Designing an antibody Fv against gamma-glutamylcyclotransferase

This site on gamma-glutamylcyclotransferase posed a problem of mixed chemistry. Lysines and acidic residues lay close together, interspersed with aromatic and aliphatic side chains, so a binder had to accommodate both signs of charge as well as nonpolar surface. The structures and outcomes described here were all computed, and none was measured.

Target sequence: MEELKVLFHGSSNKLIGDKLNPSQGDDSDERPENNQFGVYATDRKDLAIVMGILGCKDVVGGSIDEYQEGKLNARIYGKFPKQEYIYVYHLPVETFKQTEIDKHQFVSLVAVKPIKVEKLEVKDFTHLIQKATKEETDYWMKKYGK

Starting Fv: VH: EVQLVQSGAEVKKPGASVKVSCKASGYDITDRAVYWVRQAPGQGLEWIGEIDPDIDDKNFNEKFKSRATLTVDTSTSTAYLELSSLRSEDTAVYYCARLPSDSYWGQGTLVTVSS VL: DIQMTQSPSSLSASVGDRVTITCKASQNIQLILAWFQQKPGKAPKGLIRSTSILESGVPSRFSGSGSGTDFTLTISSLQPEDFATYYCQQNYGTSLTFGQGTKVEIK

Modelled complex:
């Protein structure tokens, strides 16, 4: 039995135009599949929301260390963003392929028109993200700081 | 103070249309999506659709998609639901709402459809 | 569409009782669930968003818990003003759906 699926893309930015355009992936662990030129999406809405929040320009850093089925382990290093809203795009699945390294990551090599767009308040979802300790933040900044 | 104030009760015949207004005050109507929900007598809540004028997005319950029109007039801070081809089972209280955080609901508009 | 099933459909309770209402989703909706209260002749009022976050002005006797498919609204010590109908609501999918409601009545 096959169920109709919708994928989610979380972003700190409002869409310009009617389609999400491919862009260069940017993954701090630098694995090639995470750095493809494409539209990135997930089958988990909570993960998309967290990615939208951690992608805000005033966020120093963040990590998602573990997101097994039913679990999400996300951290923010430093302060939560000042930005009030993030955006979640509901995407049709037709042009997406699941990556081999992450069963929850999907990439489309072509532009994708959302079937629904949501403007979400960041404050409603901060409970999905743990604030890192000072020690954790200092370690992260030393290892990955830009 | 945030308020959503709806237009008054309506009595319509089957096949007619109704247009319910929802005037927002105390915030910029473009800050949040406007949701439309109805409740038939003695029944639960049923989502009709939503409109977000800031991102030019509309979404509908498939049940209503062919008959419902959602608009927002930002100059008057007023959202509208128009429902066409009315039937007796469309008799309900119609609500506009601002959801989900700090939710606010209009007072409701009774629409009665009878011959 | 994601179906939301509430249990019980109604219950009778006394002031001071602990009341538990459950809501079950037809698929995993993670934490994206809200609870609303409605009194007769009134519009619904938001109680809880994102499973467990209290709306402004909601008394601390209300709490929400759960994840995935199974969710709970709890009133730790029922007050006279809490006699109402309660609805859960998901906004995970493209369509928004409500539970059928749970009426809490005075015993």
């Amino acid at each position: 039995m096959e169920e109709l699926k919708v994928l989610f893309h979380g972003s700190s930015n409002k869409l310009i135009g009617d389609k999400l355009n491919p862009s260069q992936g940017d993954d701090s662990d630098e694995r090639p599949e995470n750095n493809q030129f494409g539209v990135y999406a997930t089958d988990r809405k909570d993960l998309a929301i967290v990615m939208g929040i951690l992608g805000c320009k005033d966020v120093v850093g963040g990590s998602i260390d573990e997101y097994q089925e039913g679990k999400l382990n996300a951290r923010i290093y430093g302060k939560f963003p000042k930005q009030e809203y993030i955006y979640v795009y509901h995407l049709p699945v037709e042009t997406f392929k699941q990556t081999e390294i992450d069963k929850h990551q999907f990439v489309s090599l072509v532009a994708v028109k959302p079937i629904k767009v949501e403007k979400l308040e960041v404050k409603d979802f901060t409970h999905l993200i743990q604030k890192a300790t000072k020690e954790e933040t200092d370690y992260w900044m030393k290892k990955y700081g830009k | 103070e945030v308020q959503l104030v709806q237009s008054g009760a309506e009595v319509k015949k089957p096949g007619a249309s109704v247009k319910v207004s929802c005037k927002a005050s105390g915030y910029d109507i473009t800050d949040r999506a406007v949701y439309w929900v109805r409740q038939a007598p003695g029944q639960g809540l049923e989502w009709i659709g939503e409109i977000d004028p800031d991102i030019d997005d509309k979404n509908f319950n498939e049940k209503f998609k062919s008959r419902a029109t959602l608009t927002v007039d930002t100059s008057t801070s007023t959202a509208y639901l128009e429902l066409s081809s009315l039937r007796s089972e469309d008799t309900a209280v119609y609500y506009c709402a601002r959801l989900p955080s700090d939710s606010y609901w209009g007072q409701g508009t009774l629409v009665t459809v009878s011959s | 569409d994601i179906q939301m099933t509430q249990s019980p459909s109604s219950l009778s309770a006394s002031v001071g009782d602990r009341v538990t209402i459950t809501c079950k989703a037809s698929q995993n909706i993670q934490l994206i669930l809200a609870w609303f209260q409605q009194k007769p002749g009134k519009a619904p009022k938001g109680l809880i968003r994102s499973t467990s976050i209290l709306e402004s002005g909601v008394p601390s006797r209300f709490s929400g818990s759960g994840s995935g498919t199974d969710f709970t609204l709890t009133i730790s010590s029922l007050q006279p003003e809490d006699f109402a109908t309660y609805y859960c609501q998901q906004n995970y999918g493209t369509s928004l759906t409500f539970g059928q409601g749970t009426k809490v009545e005075i015993k």

Binder residues are marked HC (heavy chain) or LC (light chain), and all others belong to the target. Numbering is sequential along each chain and follows no antibody scheme. Each round was compared with the template, meaning the best design up to that point.

Round 1. The first mutation was LC Y92E, in CDR-L3. The tyrosine had rested against Phe8 and Lys45, with hydrogen bonds to Lys45 and the Asp43 backbone. The change was predicted to be severely damaging, and the starting design remained the template. The variant could not be placed reliably on the target, but losing an aromatic ring beside Phe8 was a plausible cause.

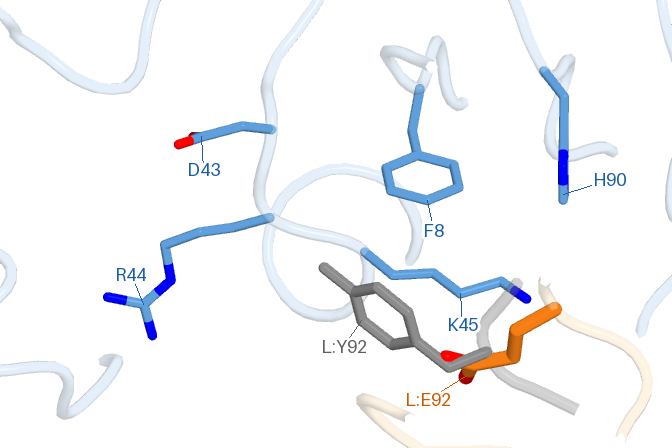
LC Y92E near Phe8, Asp43 and Lys45, with the old side chain in gray, the new one in orange and target residues in blue. Only one of the repeated predictions is pictured each time, with dashes for its possible hydrogen bonds; a bond that most other predictions lack is treated as absent in the text.

Round 2. HC P100N replaced a CDR-H3 proline that had no lasting contact with the target. The modelled interface improved, and the mutation was kept. The asparagine made no consistent contact either. Elsewhere, HC Arg32 gained a salt bridge to Asp124 and LC Arg49 a hydrogen bond to its backbone, while HC Asp102 lost its pairing with Lys123. Any benefit was probably indirect, perhaps because the loop settled differently without proline.

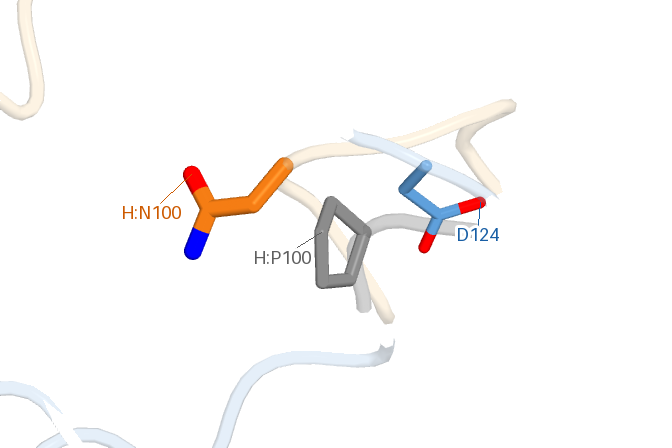
HC P100N with the target's Asp124.

Round 3. HC I55S altered a CDR-H2 isoleucine nestled among Lys14, Tyr87, Val117 and Lys119. By the model, this variant was far less likely to bind, and it was dropped. Serine only grazed Lys14, and neighboring HC Asp54 lost its salt bridge to Lys119. New hydrogen bonds elsewhere did not compensate. The ring, the valine and the lysine stems seemed to form a nonpolar patch that a small polar residue could not cover.

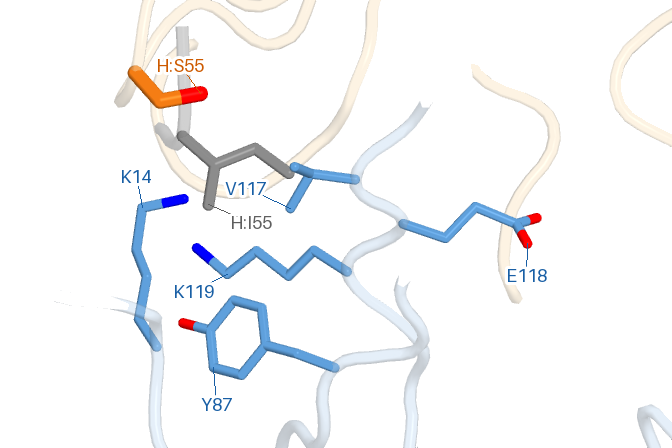
HC I55S among Lys14, Tyr87, Val117 and Lys119.

Round 4. HC D31Y and HC E50H came together. HC Asp31, in CDR-H1, had hydrogen-bonded to Tyr85, and HC Glu50, in CDR-H2, had formed a salt bridge with Lys116. The pair was computed to be highly unfavorable and was discarded. No trustworthy binding pose emerged. Removing two acids from a lysine-rich region may have been responsible, though the individual effects could not be separated.

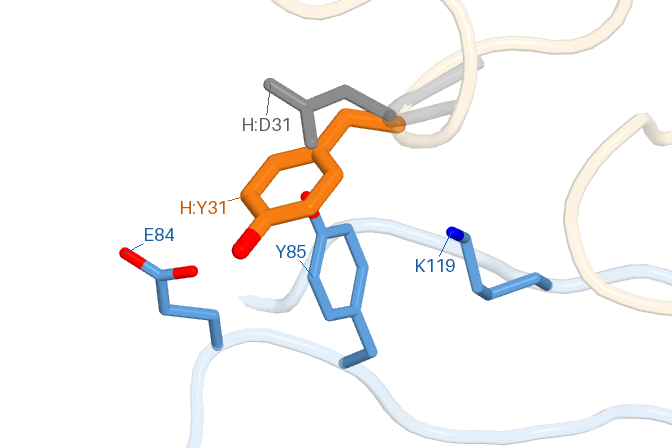
HC D31Y near Glu84, Tyr85 and Lys119, with the variant overlaid on the earlier design's pose.

Round 5. HC D57N was combined with LC T94V. The CDR-H2 aspartate had lain against Val117 and hydrogen-bonded to its backbone, while the CDR-L3 threonine had bonded to His90 and contacted Lys116. The modelled interaction got stronger, so both entered the template. Asparagine preserved the Val117 contacts. Valine gave up the His90 bond but met Ile115 and kept the backbone bond to Lys116, where LC Gly93 added another. Closer nonpolar contact along this strand may have helped, but neither mutation could be credited alone.

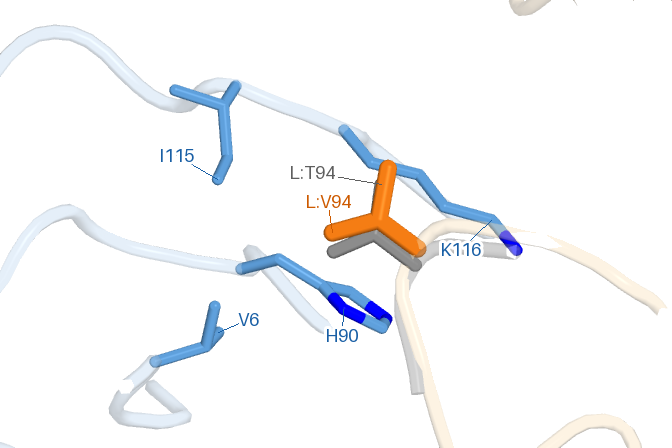
LC T94V beside His90, Ile115 and Lys116.

Round 6. HC D52E lengthened a CDR-H2 acid that had only brushed Lys119. It was predicted to be tolerated, with no clear gain, and the template stayed as it was. Glutamate reached Glu118 and Lys119 and hydrogen-bonded to the Lys119 backbone. However, HC Ile55 lost touch with those same residues, so the contacts appeared to have been redistributed with little net effect.

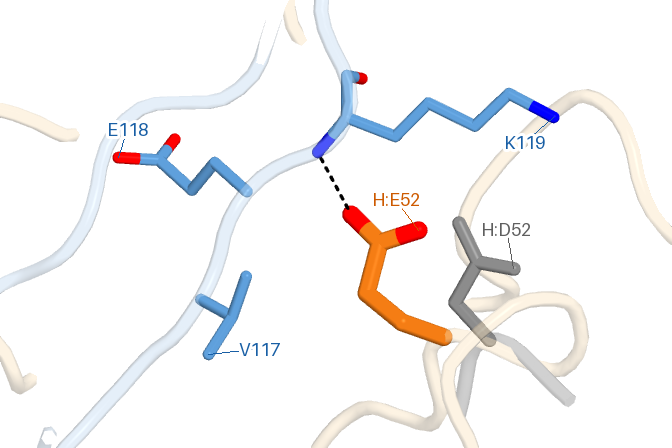
HC D52E alongside Val117, Glu118 and Lys119.

Round 7. HC N57T replaced the asparagine that touched Val117 and bonded to its backbone. The modelled interface was essentially unchanged, and the asparagine was retained. Threonine still leaned on Val117 but made no hydrogen bond there, which suggested that this bond was dispensable.

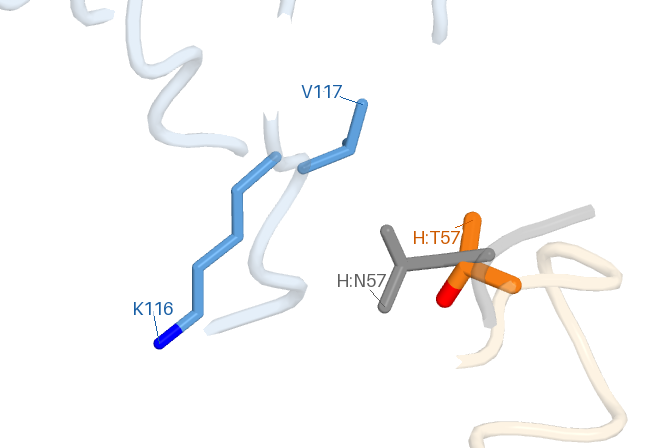
HC N57T next to Lys116 and Val117.

Round 8. HC S101E changed a CDR-H3 serine that had hydrogen-bonded to Glu121. The modelled interaction got weaker, and the mutation was not kept. The new carboxylate sat close to both Glu121 and Asp124, so it had probably traded a hydrogen bond for electrostatic repulsion.

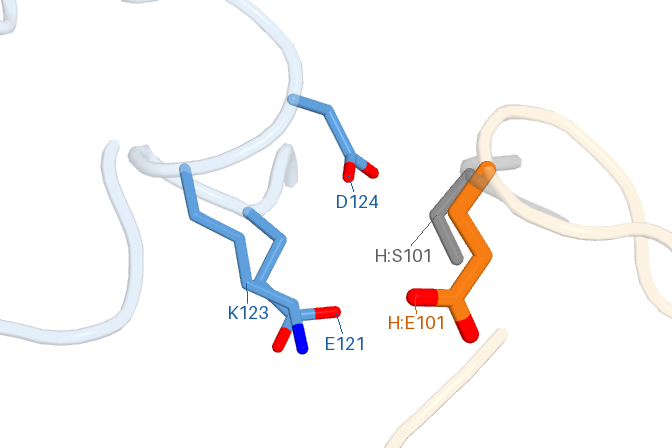
HC S101E facing Glu121, Lys123 and Asp124.

Round 9. HC E50Q swapped the glutamate paired with Lys116 for its amide. The modelled interface deteriorated sharply, leaving the template in place. Glutamine hardly reached the lysine, and a new bond from HC Asn59 to the Ile115 backbone did not make up for it. Because the two side chains were so similar in size, the lost charge was the likely cause. That also fitted round 4, where histidine had replaced the same acid.

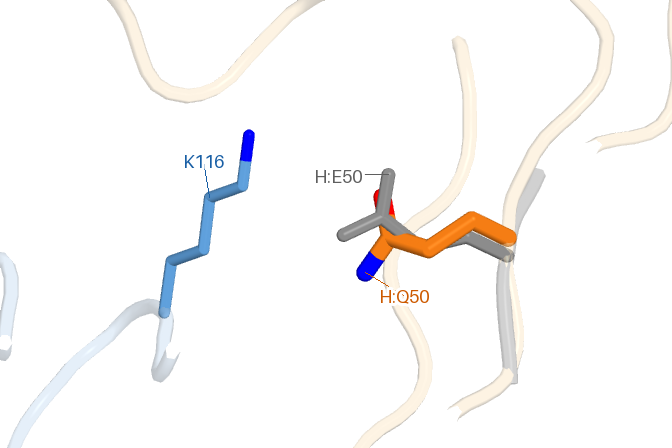
HC E50Q opposite Lys116.

Round 10. HC I55V shortened the isoleucine, which by then touched Lys14, Tyr87, Val117, Glu118 and Lys119. This was predicted to be advantageous, and the variant became the template. Valine kept all those partners except Glu118, and LC Tyr92 gained a hydrogen bond to the Lys45 backbone. The contacts did not clearly explain the gain. Taken with the serine result, it suggested that the patch needed a branched nonpolar residue, with valine being large enough.

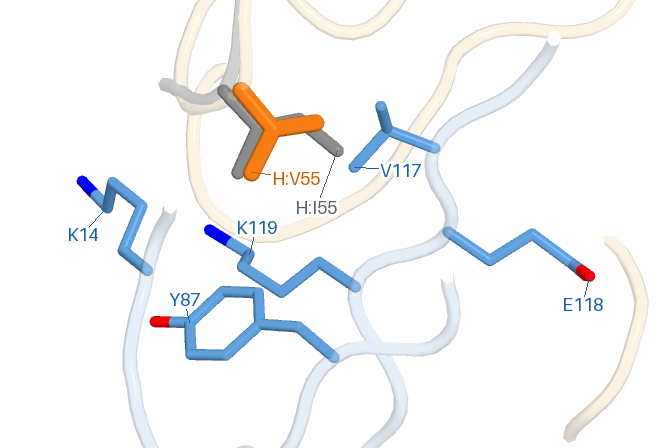
HC I55V among Lys14, Tyr87, Val117, Glu118 and Lys119.

Round 11. LC Y92E was tried on the current template, where the tyrosine lay against Phe8 and Lys45 and bonded to the Asp43 and Lys45 backbones. Binding became much less likely by the model, and the tyrosine stayed. This time the variant could be placed. Glutamate held on to Lys45 but lost Phe8 and Asp43, and formed no salt bridge. As in round 1, an acid seemed unable to replace the ring's broad contact, even beside a lysine.

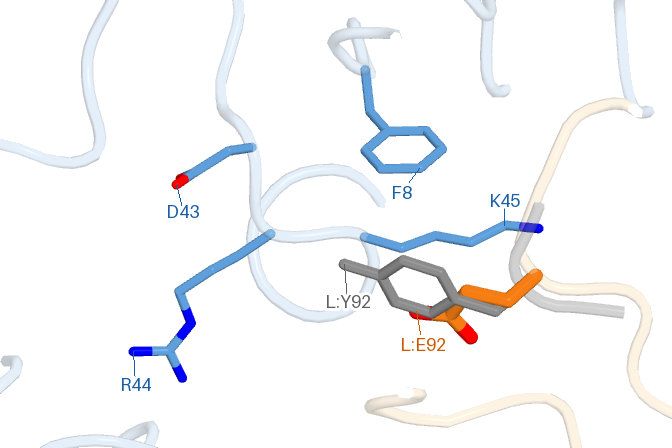
LC Y92E beside Phe8, Asp43, Arg44 and Lys45.

Round 12. HC N57E and HC N59K were made together in CDR-H2. The first asparagine had contacted Val117 and its backbone, and the second had rested on Lys116. The combination was computed to be strongly unfavorable and was set aside. The model settled on no dependable arrangement, so the cause remained uncertain. A new lysine could have repelled Lys116, or glutamate could have been too long for a position that had accommodated shorter residues.

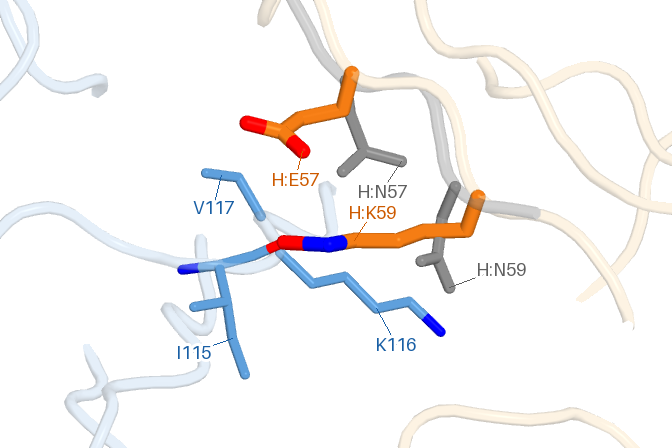
HC N57E and HC N59K near Ile115, Lys116 and Val117.

Round 13. LC Q30E and LC I32F both fell in CDR-L1. The glutamine had hydrogen-bonded to the side chain and backbone of Asp46, and the isoleucine had touched Lys45. The modelled interface improved, and both were carried forward. Glutamate formed a salt bridge with Arg44 and bonded to the Lys45 and Asp46 backbones, despite lying near the Asp46 carboxylate. Phenylalanine spread across Lys45, Asp46 and Ile49 on the helix. Either the charge pair or the wider contact could have outweighed the hydrogen bonds that LC Asn91 lost to Lys116 and Glu118.

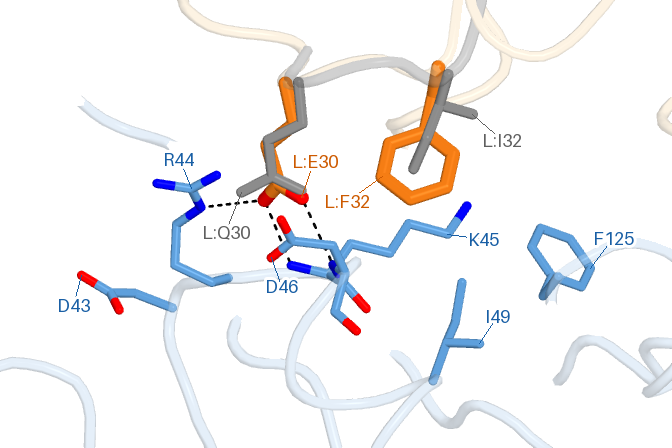
LC Q30E and LC I32F against Arg44, Lys45, Asp46 and Ile49.

Round 14. HC S101N replaced the serine, which now made only glancing contact with Asp124. The modelled interaction stayed about as strong as before, and serine was retained. Asparagine lay against Asp124 and hydrogen-bonded to it without evident benefit. Compared with round 8, this suggested that the position accepted neutral polar residues more readily than an acid.

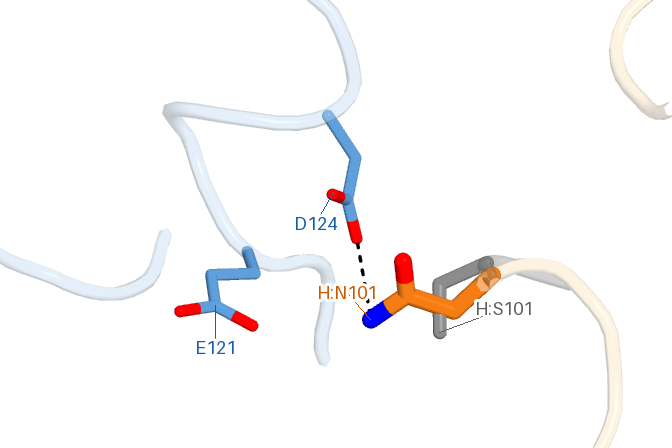
HC S101N near Glu121 and Asp124.

The best design overall came from round 13 and carried HC I55V, D57N and P100N together with LC Q30E, I32F and T94V. Its interface was modelled with confidence, and it was predicted to be far more likely to bind than the starting Fv.

Final Fv: VH: EVQLVQSGAEVKKPGASVKVSCKASGYDITDRAVYWVRQAPGQGLEWIGEIDPDVDNKNFNEKFKSRATLTVDTSTSTAYLELSSLRSEDTAVYYCARLNSDSYWGQGTLVTVSS VL: DIQMTQSPSSLSASVGDRVTITCKASQNIELFLAWFQQKPGKAPKGLIRSTSILESGVPSRFSGSGSGTDFTLTISSLQPEDFATYYCQQNYGVSLTFGQGTKVEIK

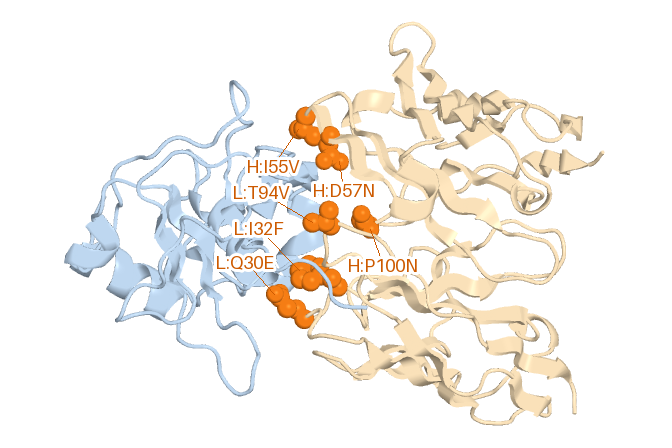
The final complex, with the target in pale blue, the binder in pale orange and the side chains that differ from the start as orange spheres.

The predictions favored three features most clearly: an acid at HC 50 to pair with Lys116, a compact nonpolar side chain at HC 55 against Tyr87 and Val117, and tyrosine at LC 92 across Phe8 and Lys45. They also favored, though only as pairs, an acid at LC 30 with an aromatic at LC 32, and asparagine at HC 57 with valine at LC 94. Asparagine was preferred to proline at HC 100. Salt bridges from HC Asp54 to Lys14 and Lys119, HC Arg32 to Glu121, and LC Arg49 to Asp124 supported the final model, but those positions were never varied. The predictions argued against neutralizing HC 50, putting a small polar residue at HC 55, placing an acid at LC 92 or HC 101, and combining HC Glu57 with HC Lys59.